Designing a minibinder against a non-canonical purine NTP pyrophosphatase

The target, a non-canonical purine NTP pyrophosphatase from Candidatus Saccharibacteria bacterium: MQLTLVTGNKHKAEEWRRMMPADFKLTSHAVDLDELQSLDADAVIEHKVRQAYAQLGVPVVVEDVMSGLDELKGLPGPFIKFFVDQLGPDALHKMHKGSNKATATCTIGYFDGSHLIIARGVVHGQAVEPRGDTRFGFDCSFLPDGQDQTFGQMPRGLKDKVSHRALAIQDLVHQLRAL

The starting binder: MKSLEEMFLKMKLSPEQAKLFAKMMDIFEERVEEELKKKDSSDSEEGKELKEKLERFRELRKSFNELAESLGFDE

A model of the two together, with the target as the first chain:
């Protein structure tokens, strides 16, 4: 099955290529998209994927990552990149006041002109002082429940199995095969 | 972006979500101020860039609070 991942982020594209089953042929392509400003993850991803399809005219996938503190009911959520850009990769840890419990969610949209699929992966964890690779978002400061390493410390093979992106891709593939 | 007001009008926040968003913005401003104090001078290129971004965020917050007040939401 042929899919086009619409992203300008090479790190995301590399992770997708590793996680997608071999019977899916994935290419990546960057386009300018208007971003919907909403806390509704489904509305945001549907807006994004339909816009991407309108520009490319082929089956497309898009993703958004949300992350936040459980004490703030998932905020900053869709705005997490802004907070990381301003406060650094440990933004969630810097912003916690009581609990450091945090959640990372990857939402994927698929559209082929006929079928709309929304897939999701959710990882619960803790916002901690940075450990490991600081180059990738909040990875060095997110410690998933059940793990002893942050996403920034994890070997690639482990992260590719347990991350919110990995779980979301598994859900997408499951739904695509049921079409 | 067309305008901040258009962005706020399209955000569909419950009263509980609006209160949590305001709390988050208060924490964010406090943490940015702490980061500015850690730098040697707020006149550094990093400090100036952070101040500019904070000012844009404060404008967004002010517009949000004015809209919420006009709609009868607390905070």
């Amino acid at each position: 099955m042929q899919l086009t991942l619409v992203t300008g982020n090479k790190h995301k594209a590399e992770e997708w290529r590793r996680m997608m089953p071999a019977d899916f042929k994935l290419t990546s392509h960057a386009v300018d998209l208007d971003e919907l400003q909403s806390l509704d993850a489904d509305a945001v991803i549907e807006h994004k994927v339909r816009q991407a399809y309108a520009q490319l005219g082929v089956p497309v996938v898009v993703e958004d990552v949300m992350s936040g503190l459980d004490e703030l009911k998932g905020l900053p959520g869709p705005f997490i990149k802004f907070f990381v850009d301003q406060l650094g990769p440990d933004a969630l840890h810097k912003m916690h006041k009581g609990s450091n419990k945090a959640t990372a969610t990857c939402t994927i949209g698929y559209f082929d002109g006929s079928h709309l699929i929304i897939a999701r992966g959710v990882v619960h964890g803790q916002a901690v002082e940075p450990r490991g690779d600081t180059r990738f978002g909040f990875d060095c400061s997110f410690l998933p429940d059940g793990q002893d390493q942050t996403f920034g410390q994890m070997p690639r093979g482990l992260k590719d199995k347990v991350s919110h992106r990995a779980l979301a891709i598994q859900d997408l593939v499951h739904q695509l095969r049921a079409l | 972006m067309k305008s901040l007001e258009e962005m706020f009008l399209k955000m569909k926040l419950s009263p509980e979500q609006a209160k949590l968003f305001a709390k988050m913005m208060d924490i964010f401003e406090e943490r940015v101020e702490e980061e500015l104090k850690k730098k040697d001078s707020s006149d550094s290129e990093e400090g100036k860039e952070l101040k500019e971004k904070l000012e844009r965020f404060r404008e967004l917050r002010k517009s949000f609070n004015e809209l919420a007040e006009s709609l009868g939401f607390d905070e």

Every structure and outcome here is computed rather than measured.

The starting binder is our first reference, or best design so far. Its I27 rests on target M95 and K97, while its L4 and R56 make no lasting contact. How does predicted affinity change with L4F, I27T and R56K?

Prediction: It rises, and this variant becomes the reference. The pose shifts, F4 meets target F82, T27 adds target H96, and K56 reaches target Q86. The binder seems to cover more of the target, though no mutation can be credited alone.

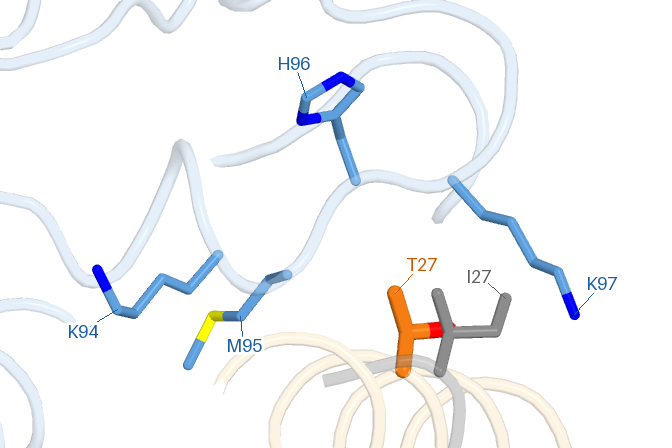
I27T near target M95, H96 and K97, with the old binder laid onto the new pose, the old side chain gray, the new one orange and target residues blue. Only one of the repeated predictions is pictured each time, with dashes for its possible hydrogen bonds; the text counts only contacts that most of the models share.

Binder R31 hydrogen-bonds to the backbone of target H93 and H96 and lies against K94; binder L60 touches target F82 and L87. Where does R31Y with L60M rank against the reference?

Prediction: Far below it. No reliable pose emerges. Tyrosine probably cannot reproduce arginine's backbone bonds, but L60M may share the blame.

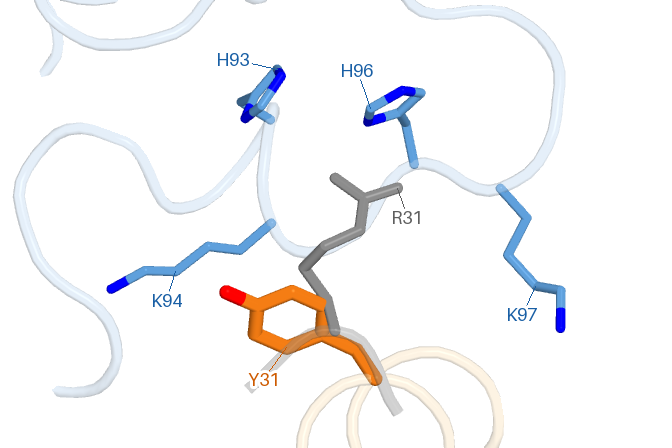
R31Y beside target H93, K94, H96 and K97.

Binder M11 spans target Q37, S38, L39, P78 and F79, while binder Q17 grazes target L39 and L75. Would M11L with Q17W tighten or loosen the grip?

Prediction: Loosen it. W17 settles against target L39, K73 and L75, but L11 keeps only S38 and F79, and binder R31 loses its bond to target H93. The tryptophan's gains apparently do not repay the losses.

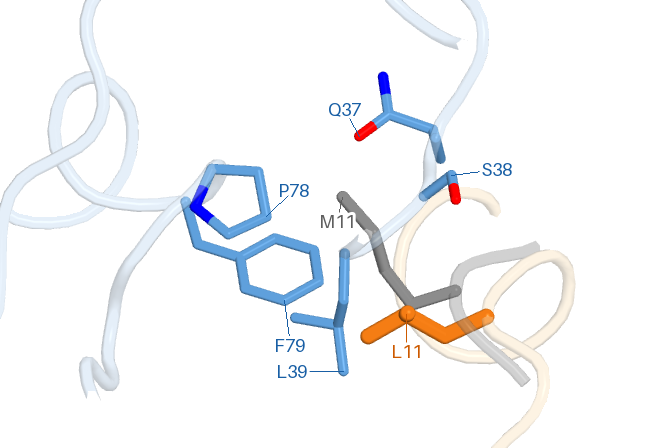
M11L among target Q37, S38, L39, P78 and F79.

Binder K53 forms a salt bridge with target D90 and a hydrogen bond to the backbone of target L87, a residue that binder F57 also touches. Is the K53D, F57W variant worse than the reference?

Prediction: Yes, far worse, with no dependable pose. Aspartate would likely repel target D90, and tryptophan may be too bulky beside L87.

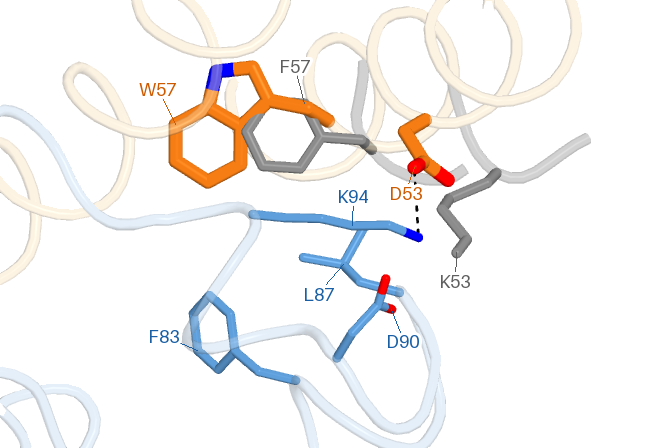
K53D and F57W near target F83, L87, D90 and K94.

Binder K12 sits in a loop without steady target contact, while R31 holds the target backbone and L60 meets target F82 and L87. What do K12N, R31Y and L60M do to the interaction?

Prediction: They loosen it greatly. Again the complex cannot be placed with confidence. R31Y and L60M do this on their own, so we learn only that K12N does not rescue them.

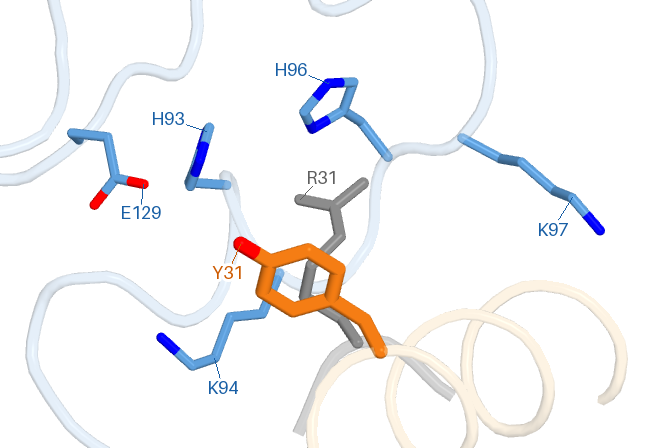
R31Y near target H93, K94 and H96, with the variant laid onto the earlier pose.

Binder F8 skims target F79, and binder K53 engages target L87 and D90. What happens to predicted affinity with F8Y and K53Y?

Prediction: It falls sharply. The pose moves, Y8 has no steady partner, and Y53 lies against target Q86. Giving up lysine's salt bridge and backbone bond is a plausible cost.

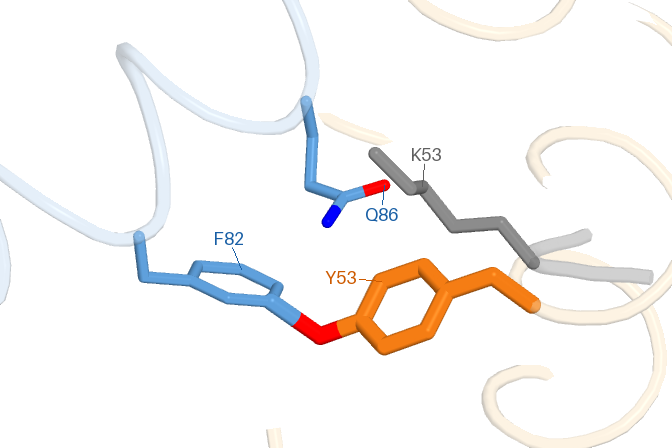
K53Y near target F82 and Q86, with the old binder laid onto the new pose.

Binder E5 has no regular target partner, and binder F57 leans on target L87. How should E5K with F57I be ranked?

Prediction: Far above the reference, which it replaces. K5 still makes no steady contact, I57 still touches target L87, and binder K56 now hydrogen-bonds to the backbone of target Q86. A smaller residue at 57 may let the third helix seat better, but the contacts hardly explain so large a gain.

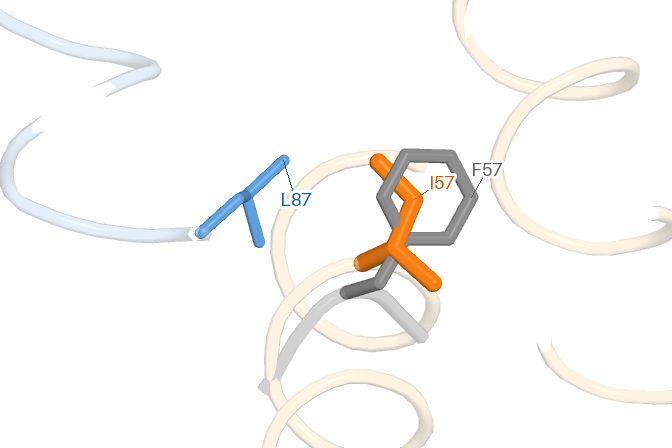
F57I beside target L87.

Binder K23 brushes target E71 and L72, and binder L50 just reaches target K94. Would K23E with L50Y strengthen or weaken the hold?

Prediction: Weaken it greatly. Neither new residue keeps a steady contact, and the salt bridge from binder K53 to target D90 disappears, as do contacts with target K94 and H96. Glutamate near target E71 may be repelled, or tyrosine may disturb the binder's own packing.

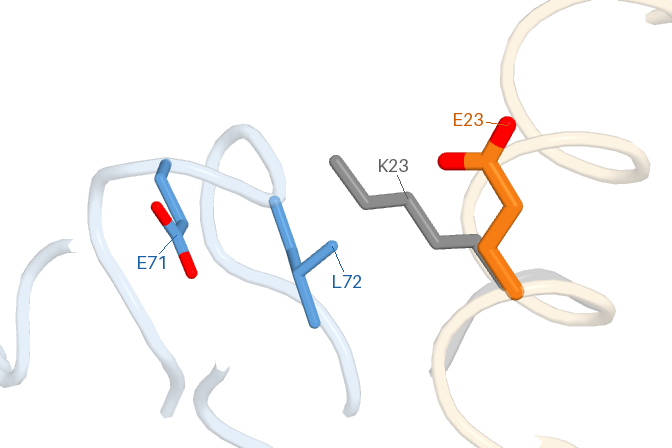
K23E near target E71 and L72.

Binder F21 nestles among target L75, F79 and F83, and binder T27 lies along target M95, H96 and K97. Is the F21Y, T27I variant a poorer binder?

Prediction: Yes, much poorer. Y21 loses target F83, and I27 loses H96. A hydroxyl probably suits the oily patch around 21 badly, while isoleucine at 27 undoes an earlier mutation.

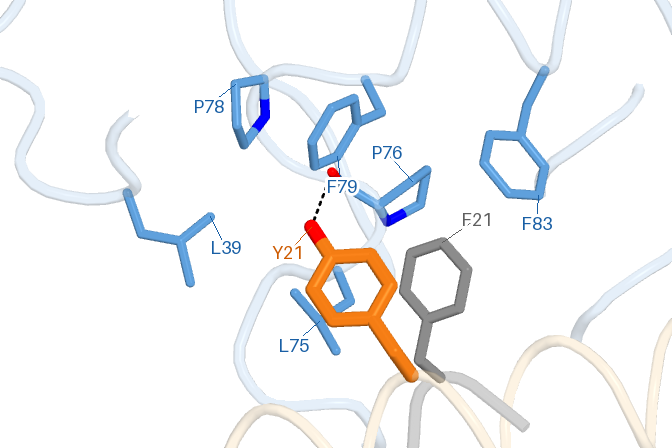
F21Y among target L75, F79, F83 and their neighbours.

Binder L20 touches target L72 and K73, R31 bonds to the backbone of target H93 and H96, and binder E35 pairs with target K94. What becomes of the interaction with L20T, R31Q and E35Y?

Prediction: It loosens severely, leaving no trustworthy pose. A shorter side chain at 20, the loss of arginine's reach and a broken salt bridge could each contribute.

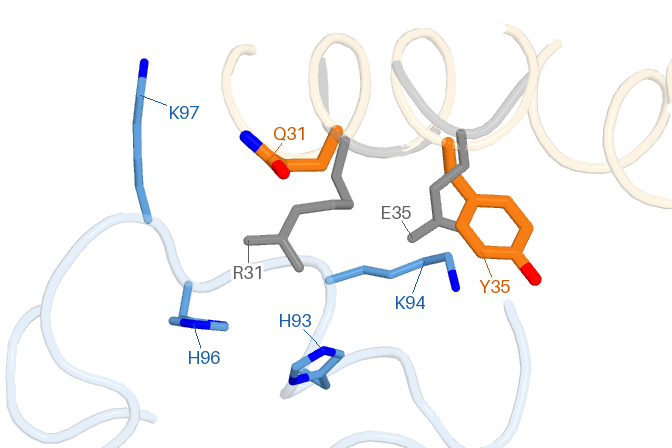
R31Q and E35Y near target H93, K94, H96 and K97, with the variant laid onto the earlier pose.

Binder K10 lies against target Q37, and binder L60 now against target F82 and F83. Which way does predicted affinity move with K10L and L60V?

Prediction: Steeply down. L10 adds target F79, but V60 has no stable contact, and binder M11 slips off target Q37, S38 and P78. Valine is probably too short to reach the phenylalanines.

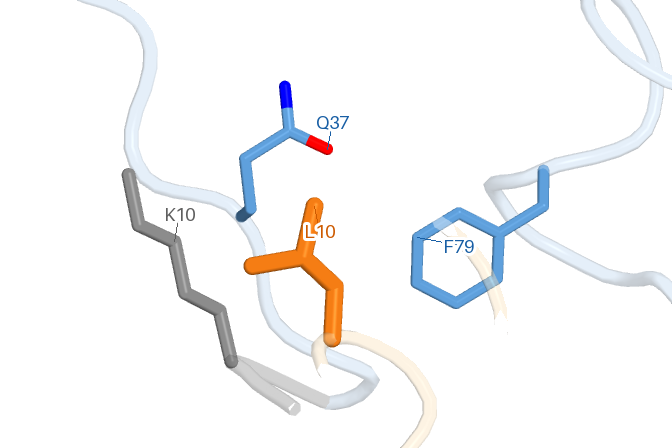
K10L beside target Q37 and F79.

Binder K23 lightly touches target E71 and L72, and T27 meets target M95, H96 and K97. Where does K23L with T27V stand against the reference?

Prediction: Far below it. L23 only grazes target L72, V27 loses H96, and binder M11 again sheds contacts. Valine resembles threonine in shape, and both it and isoleucine miss H96, which suggests the hydroxyl matters, although neither is tested alone.

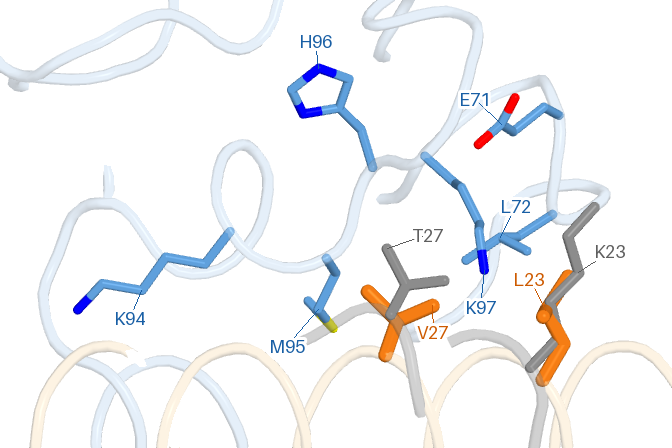
T27V and K23L near target E71, L72, M95, H96 and K97.

Binder M11 covers target Q37, S38, P78 and F79; binder R31 and K56 bond to the target backbone, the latter at Q86. Would M11Q, R31Y and K56G tighten or loosen the grip?

Prediction: Loosen it drastically, with no credible pose. Backbone bonds from both 31 and 56 are presumably lost, and glycine tends to destabilize a helix. The part played by M11Q is unclear.

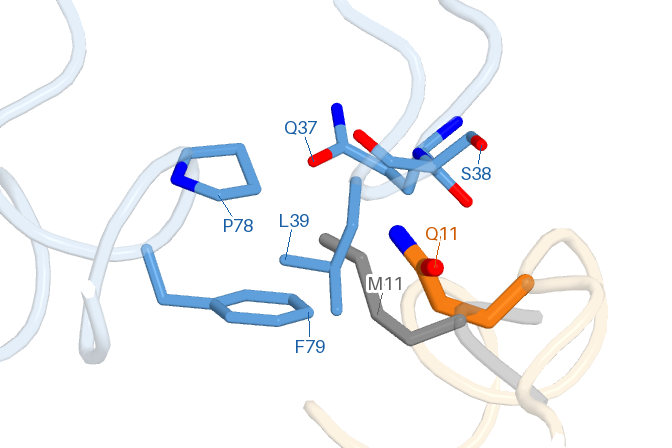
M11Q among target Q37, S38, L39, P78 and F79.

Binder M11 and F21 both touch target F79, and binder E30 forms a salt bridge with target K97. Is a variant with M11G, F21R and E30G worse?

Prediction: Yes, far worse. No pose is convincing. Arginine would bring a charge into a hydrophobic patch, while the glycines remove side chains and may weaken their helices.

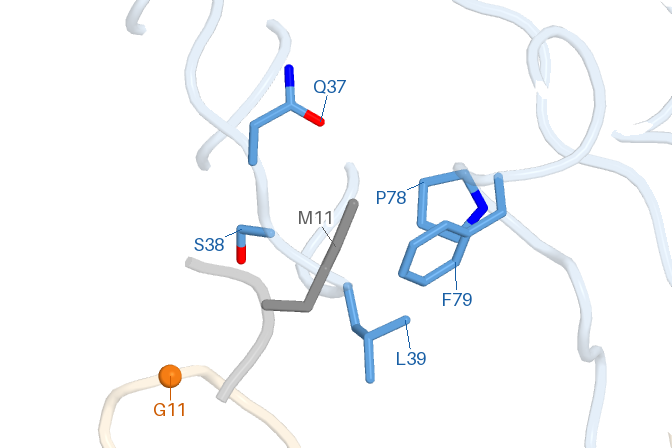
M11G near target Q37, P78 and F79, with the variant laid onto the earlier pose.

Binder M7 rests on target F79 and F82, and L20 on target L72 and K73. What do M7F and L20M do to the interaction?

Prediction: They loosen it greatly, and the binding pose becomes uncertain. Both mutations remain hydrophobic, so shape may be the issue: a rigid ring might not fit where flexible methionine does.

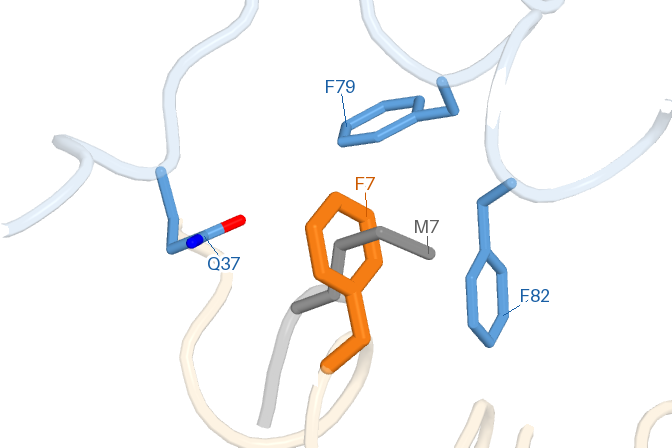
M7F beside target Q37, F79 and F82.

Binder D43 lies in a loop with no lasting target contact, and L60 meets target F82 and F83. How does predicted affinity respond to D43E and L60I?

Prediction: It drops a long way. E43 stays unengaged, I60 trades target F83 for L87, and binder F21 leaves target L75. Isoleucine's earlier branching may upset the fit, though such modest contact changes do not account for the size of the drop.

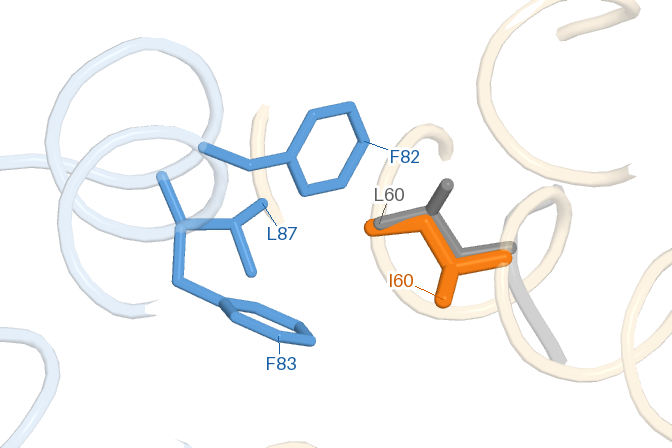
L60I near target F82, F83 and L87.

Binder F21 contacts target L75, F79 and F83; binder F28 fits among target L87, A91, K94 and M95; and L60 meets target F82 and F83. How does the F21I, F28L, L60R variant rank?

Prediction: Far below the reference. The pose shifts, I21 keeps only target L75, R60 keeps only F82, and L28 moves toward F82 and F83. Binder F4 and M7 also lose target F82. Removing two rings and adding a charge probably disrupts the hydrophobic core of the interface.

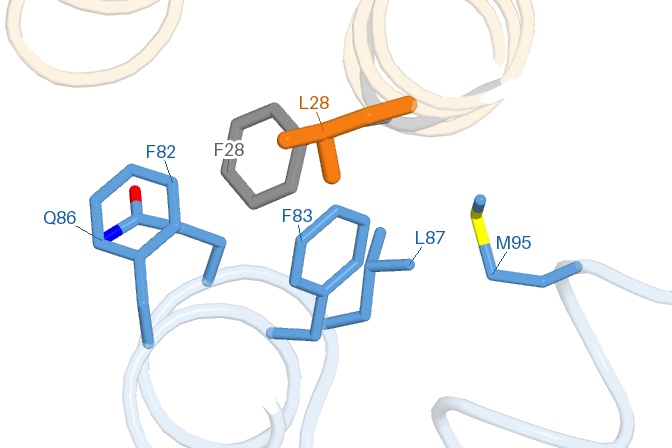
F28L among target F82, F83, L87 and M95, with the old binder laid onto the new pose.

Binder F8 only skims target F79, while M11 covers target Q37, S38, P78 and F79. Would F8L with M11T tighten or loosen the grip?

Prediction: Tighten it, and this variant becomes the reference. L8 sits against target F79, T11 hydrogen-bonds to Q37 while touching L39 and F79, and binder F4 gains target F83. Threonine seems to suit a spot that is partly polar and partly oily, though F8L may share the credit.

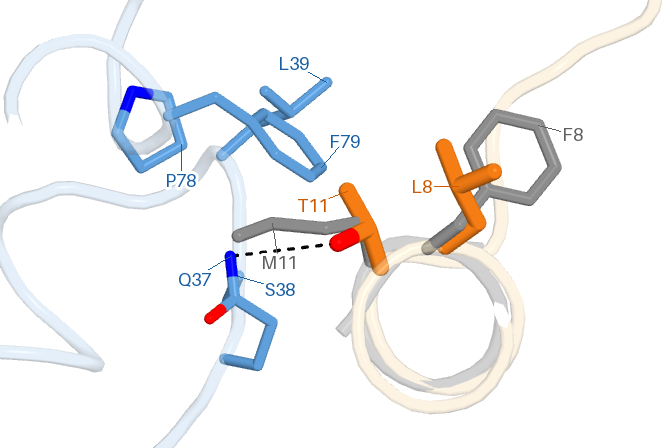
M11T and F8L among target Q37, S38, L39, P78 and F79.

This last variant is the best overall. It carries L4F, E5K, F8L, M11T, I27T, R56K and F57I, and is predicted to bind far better than the start, with a confidently modelled interface.

The final binder: MKSFKEMLLKTKLSPEQAKLFAKMMDTFEERVEEELKKKDSSDSEEGKELKEKLEKIRELRKSFNELAESLGFDE

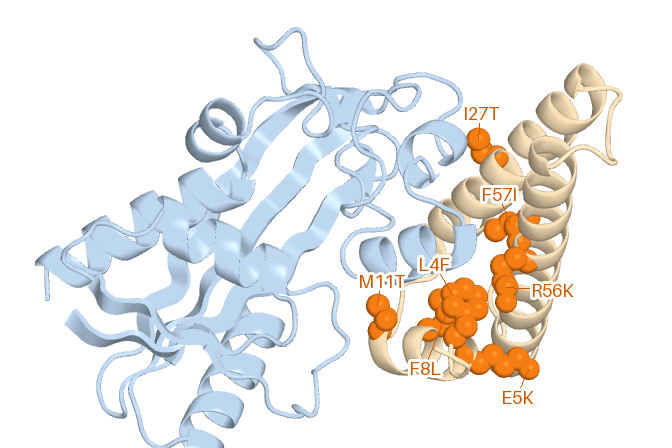
The final complex, with the target pale blue, the binder pale orange and side chains that differ from the start as orange spheres.

So what does this target want? The predictions favor a closely fitted hydrophobic core. Binder F4, M7, L8, F21, M24 and L60 cover the surface formed by target L75, F79, F82 and F83, binder F28 and I57 meet target L87, and binder L20 meets target L72.

Around that core, they favor small hydroxyl-bearing side chains at binder 11 and 27, beside target Q37 and H96. They also favor long, positive side chains at binder 31 and 53 that reach the target backbone, and salt bridges from binder E30, E35 and K53 to target K97, K94 and D90.

Since mutations always come in groups, the warnings are tentative. The predictions disfavor replacing binder R31, K53, F21 or L60, even when the new residue is a close relative at 21 or 60. They also argue against glycine in the contacting helices, a purely hydrophobic residue at 27, and extra bulk at 7 or 57.